The target was a winged helix DNA-binding domain-containing protein from Bacillales, or possibly one domain of it. The site lay where a helix runs into a short loop and a strand, and the binder was a nanobody of 118 residues. All structures and outcomes here were computed rather than measured, so each statement about binding is a prediction drawn from a modelled interface.

Target sequence: MSDNLLDAIDDTIHAKARLGIMSLLMVHGECDFSFLRGELGLTEGNLGNHIRVLEEAAYIQVNKTFAGRRPKTICSPTQLGLDMFHQYIEGLEKIIQMARSMKKETE

Starting nanobody: EVQLVESGGGLVQPGGSLRLSCTASGMSDDWINMGWYRQAPGNQRELAATIFKNGVLDYADSVKGRFTISRDKNTVYLQMNSLKPEDTAVYYCHLKERVDEWDSVQYWGQGTQVTVSS

In silico complex, binder last:
């Protein structure tokens, strides 16, 4: 009751695209830009904007490297990014449990 | 022009300590992160430790608890304790800066050798 349920919902992660980016990074550890764009169905500009937001919050590292002569942008989560994602998931679990409790009572 | 001047590498016994420093001249107000990467022979360059502009620190799992990164203005330090033979590598100072709204640039030092004899 004294806890604000929304306090656990990290606005940096909660945006649809950024949740997708963070989720893929948690599964794969590292993802290149092309993989993220394809999996999430985002435009290049839109994905770039969301990556910038995550990098400025220090949730991810963004490094340019080369596969041969082809430039490649690699994203990986920082420890803060990992911690904040887990905290975000815990917050969602609380919401899910509340919803399940209410549904059970109305049956 | 940005220049990164590194110092502090050397030869040390396992369990020993070293402190690296790196001073960035020409650093802009729009920097993103600064720190160290390392590269052992035959391996890819990998993150060791970095500081973000907002003060967040990030460490490779292999160095957590043993390495400490810190920053004083345009100088970044890496205190390396409890050194192991697998820490043997060339350590590169790294600075990433935002050039404009969409672009960034990375700067690298020339590298300093750290050797931990077994």

Numbering runs sequentially along each chain and follows no antibody scheme. The target's helix offered charged side chains in Arg52, Glu55 and Glu56, the loop region a nonpolar patch at Ala58 and nearby Leu80, and the strand a mostly polar stretch from Gln61 to Lys64. At the start, the nanobody's CDR1 and CDR3 loops faced the helix, CDR2 covered the patch and Gln61, and framework Tyr37 reached the strand. Every edit was made to the nanobody, and each trial was compared with the parent sequence, the best design up to that point.

Trial 1 combined Ile32 to Arg in CDR1 with Arg98 to Tyr and Ser104 to Glu in CDR3, and predicted binding was far weaker. In the parent, Ile32 had rested against the target's Glu55, Arg98 had formed a salt bridge with Glu56, and Ser104 had only grazed Lys64. The variant could not be placed reliably on the target, and no single edit could be blamed.

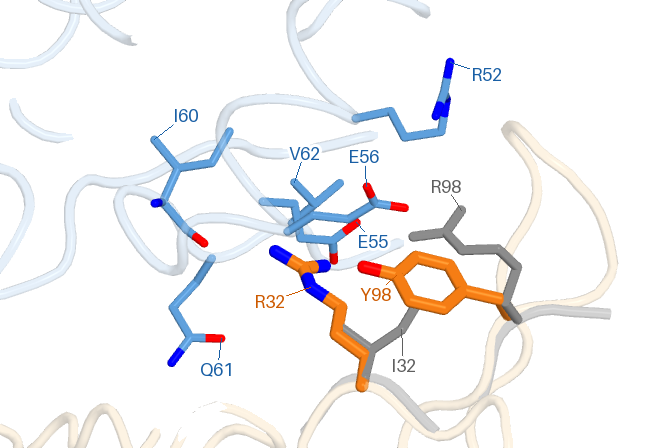
Arg98 to Tyr and Ile32 to Arg, overlaid on the parent's pose near target Arg52, Glu55 and Glu56, with old side chains gray, new ones orange and target residues blue. The close-ups each come from a single predicted structure, whose polar contacts are dashed; the text goes by what most predictions agree on, which may be fewer bonds.

Trial 2 changed Val56 to Asp in CDR2, and the modelled interface deteriorated sharply. Valine had packed against the target's Ala58 and Leu80, whereas the variant found no dependable binding position. A carboxylate on this nonpolar patch would probably give up water without gaining a partner.

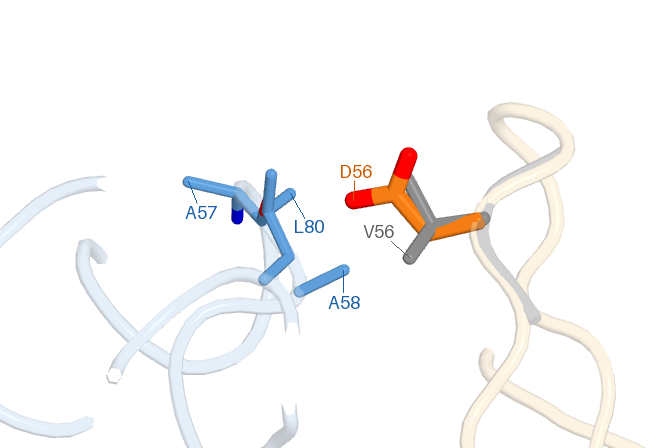
Val56 to Asp, overlaid on the parent's pose beside target Ala58 and Leu80.

With Val56 to Leu in trial 3, predicted affinity fell steeply. Leucine kept the position hydrophobic, yet this variant's placement was also uncertain. It is longer than valine and branches further out, which suggested that the target's Ala58 and Leu80 selected for shape as well as nonpolar character.

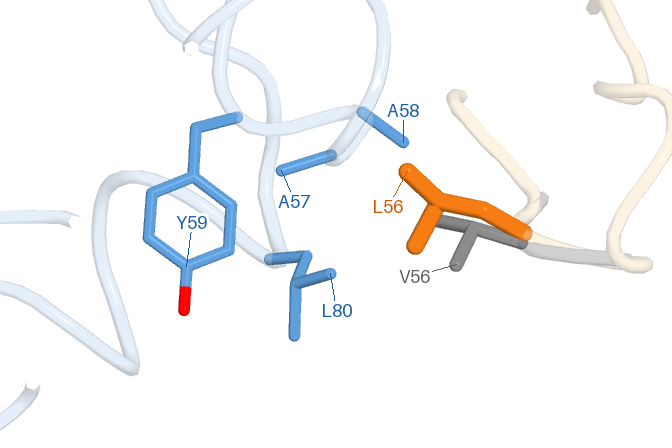
Val56 to Leu, overlaid on the parent's pose near target Ala58, Tyr59 and Leu80.

Trial 4 made Thr50 to Ala in CDR2, and the modelled interaction got much weaker. Threonine had only brushed the target's Gln61, but without its hydroxyl and methyl groups no reliable complex emerged. So light a contact did not explain the loss; the residue may have helped to support its neighbours.

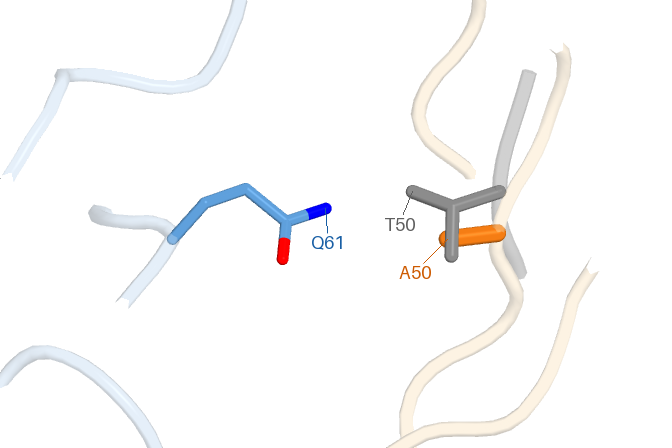
Thr50 to Ala beside target Gln61.

In trial 5, Trp102 to Asp in CDR3 improved the modelled interface. Tryptophan had leaned on the target's Asn49, while aspartate made no lasting contact, so the contacts did not account for the gain. A small, water-friendly residue may simply have suited this polar edge better than a bulky ring. The edit entered the parent sequence.

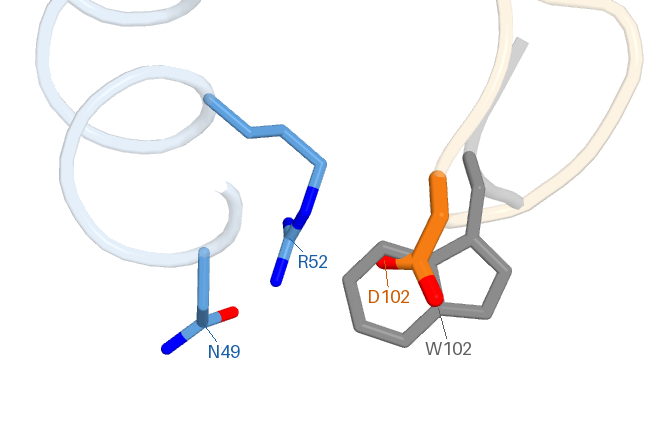
Trp102 to Asp near target Asn49 and Arg52.

Trial 6 paired Lys96 to His with Gln106 to Asp, both in CDR3, and predicted affinity rose. Histidine replaced lysine's salt bridge to the target's Glu55 with a hydrogen bond, kept the bond to the Val62 backbone, and also packed against Val62. Gln106 had hardly reached the strand, but Asp106 hydrogen-bonded to the backbone of target Lys64. Elsewhere, the nanobody gained salt bridges from Asp103 to Lys64 and from Arg98 to Glu55, plus a hydrogen bond from Tyr37 to Gln61. A more acidic loop plausibly suited the target's lysine, although the two edits could not be separated. Both were carried forward.

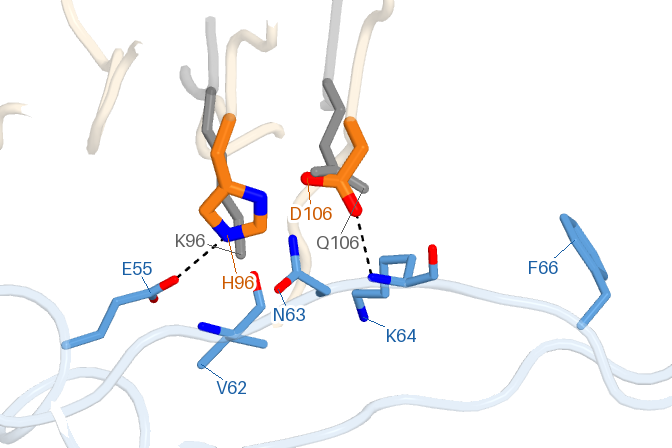
Lys96 to His and Gln106 to Asp with target Glu55, Val62 and Lys64.

Ile32 to Asn and Thr50 to Ser came together in trial 7, and predicted binding was much weaker. Asn32 still lay against the target's Glu55, and Ser50 gained a hydrogen bond to Gln61, while the nanobody's Tyr37 lost its own bond to that residue. These modest shifts did not explain the drop. Both edits removed nonpolar, branched bulk, which may have mattered more than the new bond.

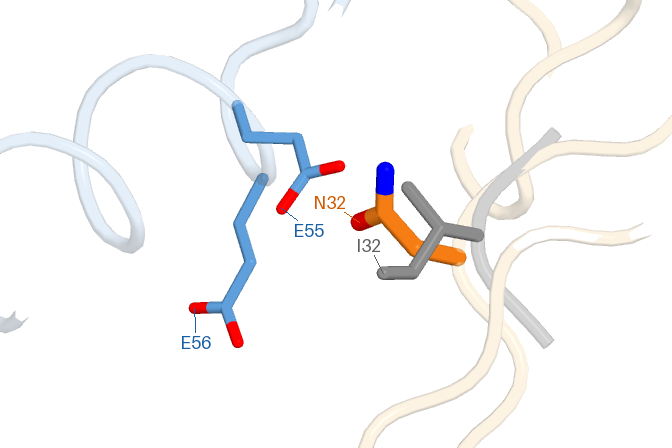
Ile32 to Asn beside target Glu55 and Glu56.

Trial 8 made Glu101 to Asp, Asp102 to Trp and Asp106 to Gln in CDR3, and the modelled interface deteriorated greatly. In the parent, Glu101 and Asp102 had only skimmed the target, while Asp106 had bonded to the backbone of its Lys64. The variant had no trustworthy pose. Two of the edits reversed changes from earlier improvements, a likely though unproven cause.

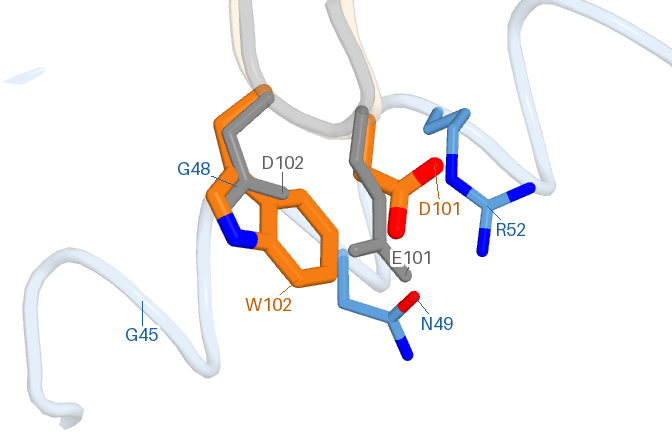
Asp102 to Trp and Glu101 to Asp, overlaid on the parent's pose near target Asn49 and Arg52.

Trial 9 brought Asp58 to Asn in CDR2 together with Glu97 to Gln and Glu101 to Asp in CDR3, and the modelled interaction got stronger. Asn58 kept a hydrogen bond to the target's Gln61 and packed against it, but gave up aspartate's contacts with Thr78 and Gln79. The backbone of Asp101 bonded to target Arg52, which Glu101 had scarcely reached, and position 97 made no stable contact before or after.

The nanobody also shifted on the target. Its Ile32 gained packing against Glu56, its Asn33 bonded to Glu55, and its Tyr37 traded bonds to Gln61 and Asn63 for one to the Val62 backbone. A framework bond to target Gln79 was lost. Shedding two negative charges may have eased the approach to the acidic part of the helix, but no edit could be credited alone. All three joined the parent sequence.

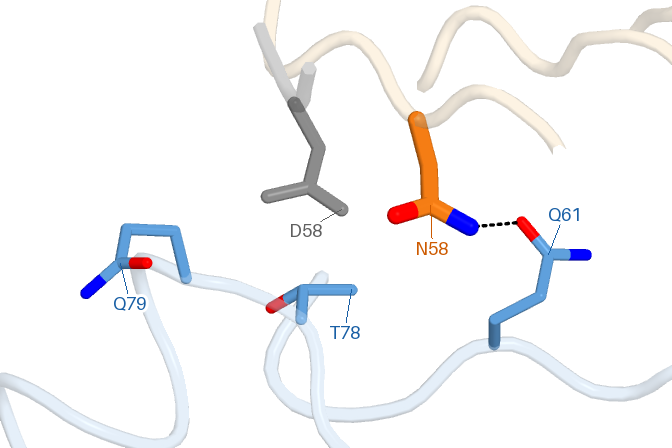
Asp58 to Asn with target Gln61, Thr78 and Gln79.

After Asn33 to His in CDR1 in trial 10, predicted affinity fell a long way. Asparagine had hydrogen-bonded to the target's Glu55; histidine instead packed against Gln61 and bonded to the Val62 backbone. The nanobody moved, and its Tyr37 lost bonds to the backbone at target Val62 and Lys64. The larger ring seemed to compete for the strand edge that Tyr37 had held.

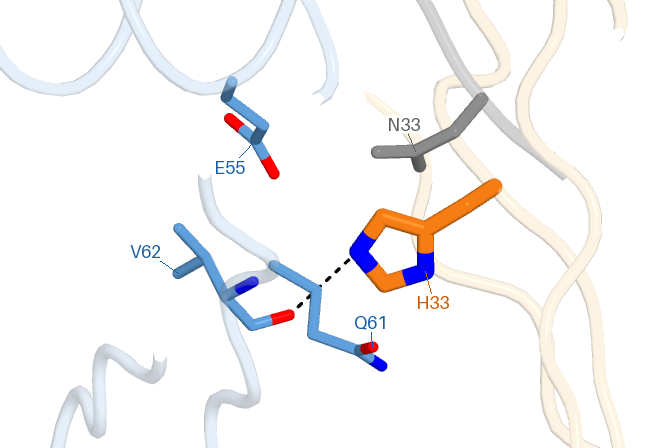
Asn33 to His with target Glu55, Gln61 and Val62.

Trial 11 combined Ile32 to Arg, Thr50 to Pro and Asp101 to Gln, and predicted binding was far weaker. In this parent, Ile32 had packed against the target's Arg52, Glu55 and Glu56, Thr50 had hydrogen-bonded to Gln61, and Asp101 had made its backbone bond to Arg52. No convincing complex formed in the model. Arginine might have been repelled by target Arg52, or proline might have distorted CDR2.

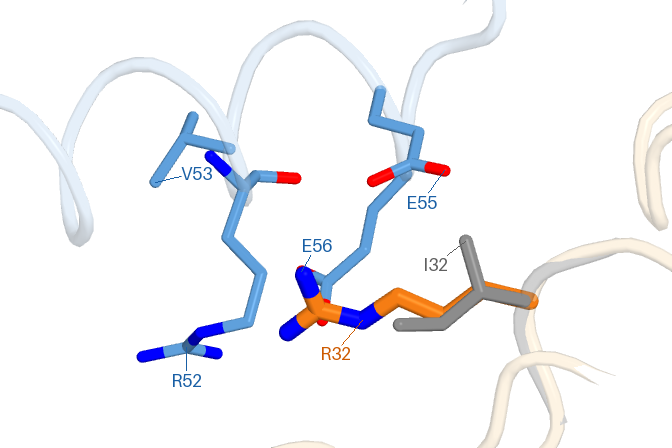
Ile32 to Arg, overlaid on the parent's pose near target Arg52, Glu55 and Glu56.

In trial 12, Thr50 to Leu, Asn54 to Glu and Val56 to Ile, all in CDR2, made the modelled interaction much weaker. The variant could not be positioned with confidence. The edits removed the hydroxyl bonded to the target's Gln61, put a charge at the rim of the Ala58 and Leu80 patch, and enlarged the residue covering it. Any of these could have contributed.

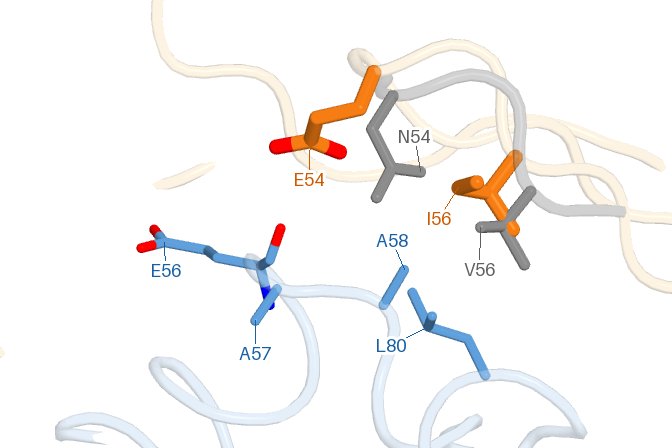
Val56 to Ile and Asn54 to Glu near target Ala57, Ala58 and Leu80.

Trial 13 made Arg98 to Tyr alone, and predicted affinity was essentially unchanged. Arginine had bridged to the target's Glu56 while sitting close to the like charge of Arg52. Tyrosine packed against Arg52 and Glu55 and hydrogen-bonded to Glu55. The pose shifted, adding a salt bridge from the nanobody's Asp30 to Arg52 but losing three contacts gained in trial 9: Ile32 with Glu56, Asn33 with Glu55, and Tyr37 with Val62. Gains and losses apparently balanced, and Arg98 stayed. This hinted that the other edits had caused the drop in trial 1, though the parent there was different.

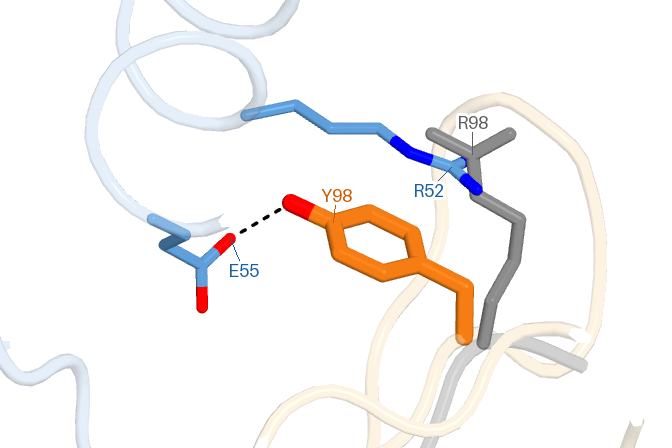
Arg98 to Tyr near target Arg52 and Glu55, with the parent overlaid on the variant's pose.

Phe52 to Met in CDR2, in trial 14, caused the modelled interface to deteriorate severely. The phenyl ring had lain against the target's Ala58, Gln61 and Thr78, and the variant had no dependable placement. Methionine is hydrophobic too, but its flexible chain probably could not replace a flat, rigid surface spanning three residues.

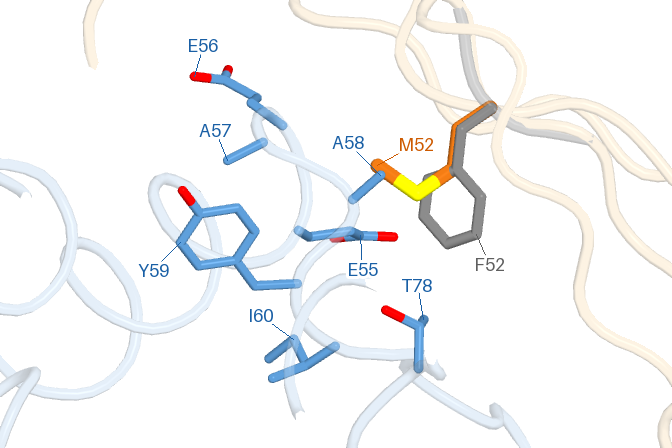
Phe52 to Met, overlaid on the parent's pose near target Ala58, Ile60 and Thr78.

Trial 15 joined Ile32 to Lys with Asn58 to Lys, and predicted affinity fell sharply. The binding position again became uncertain. Long, charged side chains had replaced both the isoleucine packed on the target's helix and the amide bonded to its Gln61. The nearby target glutamates evidently did not guarantee that added positive charge would help.

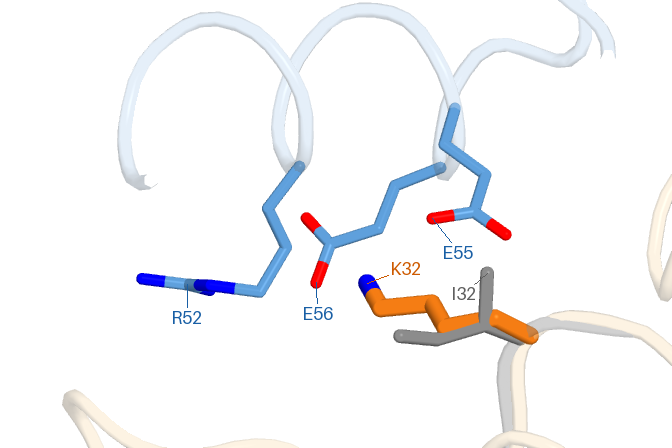
Ile32 to Lys, overlaid on the parent's pose near target Arg52, Glu55 and Glu56.

With Thr50 to Ile in trial 16, the modelled interaction got far weaker. Isoleucine still packed against the target's Gln61 but could not hydrogen-bond to it, and the nanobody shifted. Since alanine had also fared poorly, as had serine in a paired edit, threonine's combination of a hydroxyl and a small branched shape seemed to be what fitted.

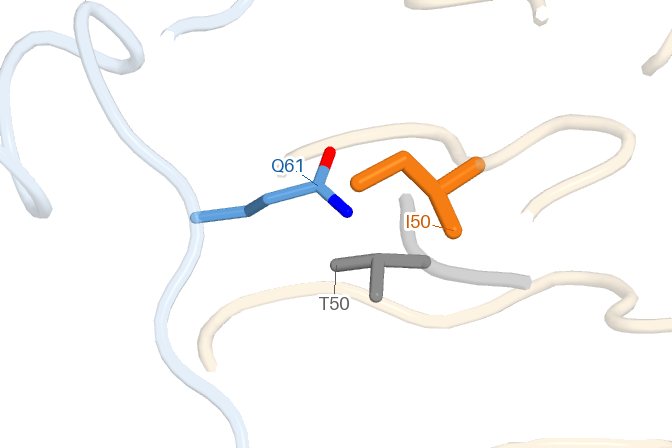
Thr50 to Ile beside target Gln61.

Trial 17 made Val56 to Ile by itself, and predicted binding was weaker, though the loss was smaller than with leucine or aspartate earlier. Isoleucine still covered the target's Ala58 and Leu80, but the pose moved. The three contacts lost in trial 13 disappeared here too, so their loss alone did not explain the result. Most likely, valine's branching was worth keeping and even one extra carbon strained the fit.

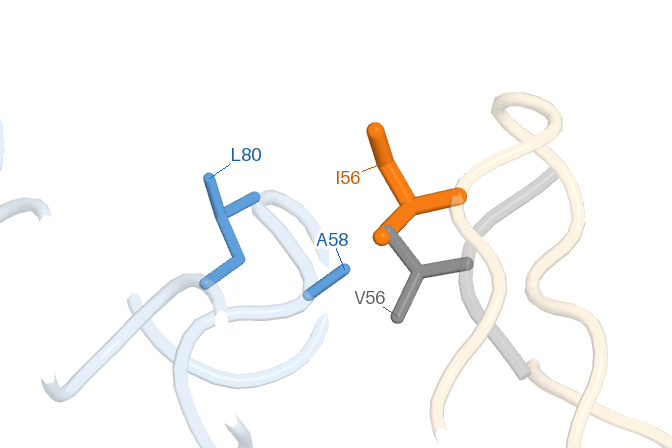
Val56 to Ile against target Ala58 and Leu80.

The best design overall came from trial 9. It carried Asp58 to Asn, Lys96 to His, Glu97 to Gln, Glu101 to Asp, Trp102 to Asp and Gln106 to Asp. Its interface was modelled with confidence, and its predicted binding was far stronger than the starting nanobody's.

Final nanobody: EVQLVESGGGLVQPGGSLRLSCTASGMSDDWINMGWYRQAPGNQRELAATIFKNGVLNYADSVKGRFTISRDKNTVYLQMNSLKPEDTAVYYCHLHQRVDDDDSVDYWGQGTQVTVSS

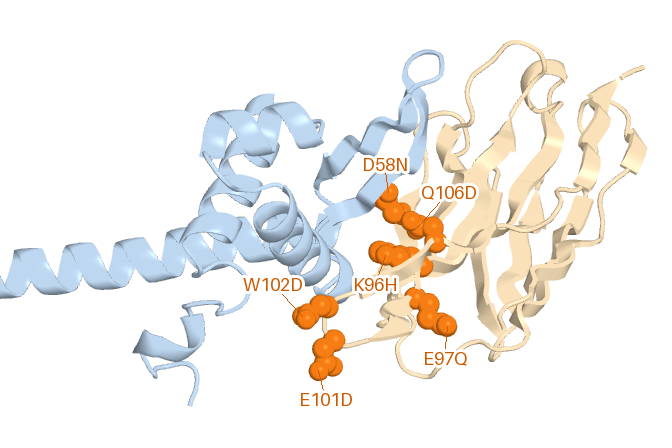
The whole final complex, with the target pale blue, the nanobody pale orange and the side chains that differ from the start as orange spheres.

The predictions favored a closely fitted CDR2: an aromatic Phe52 across the target's Ala58, Gln61 and Thr78, a compact Val56 on Ala58 and Leu80, and small polar Thr50 and Asn58 bonding to Gln61. Against the helix, they favored nonpolar Ile32, with Asn33 and His96 hydrogen-bonding to target Glu55, while position 98 accepted arginine or tyrosine. Along the strand, the nanobody's Tyr37 bonded to the target's backbone, its Asp106 formed a salt bridge with Lys64, and its framework Gln44 and Arg45 packed against Phe66. At position 102, aspartate was preferred to tryptophan.

The changes to avoid were charge or extra bulk at position 56, methionine in place of the ring at 52, histidine at 33, and any of the replacements tried for Thr50. Polar or charged residues at 32 also accompanied large predicted losses, though always alongside other edits. Near this target's nonpolar patch, the models favored the exact shape of a side chain over general chemical similarity.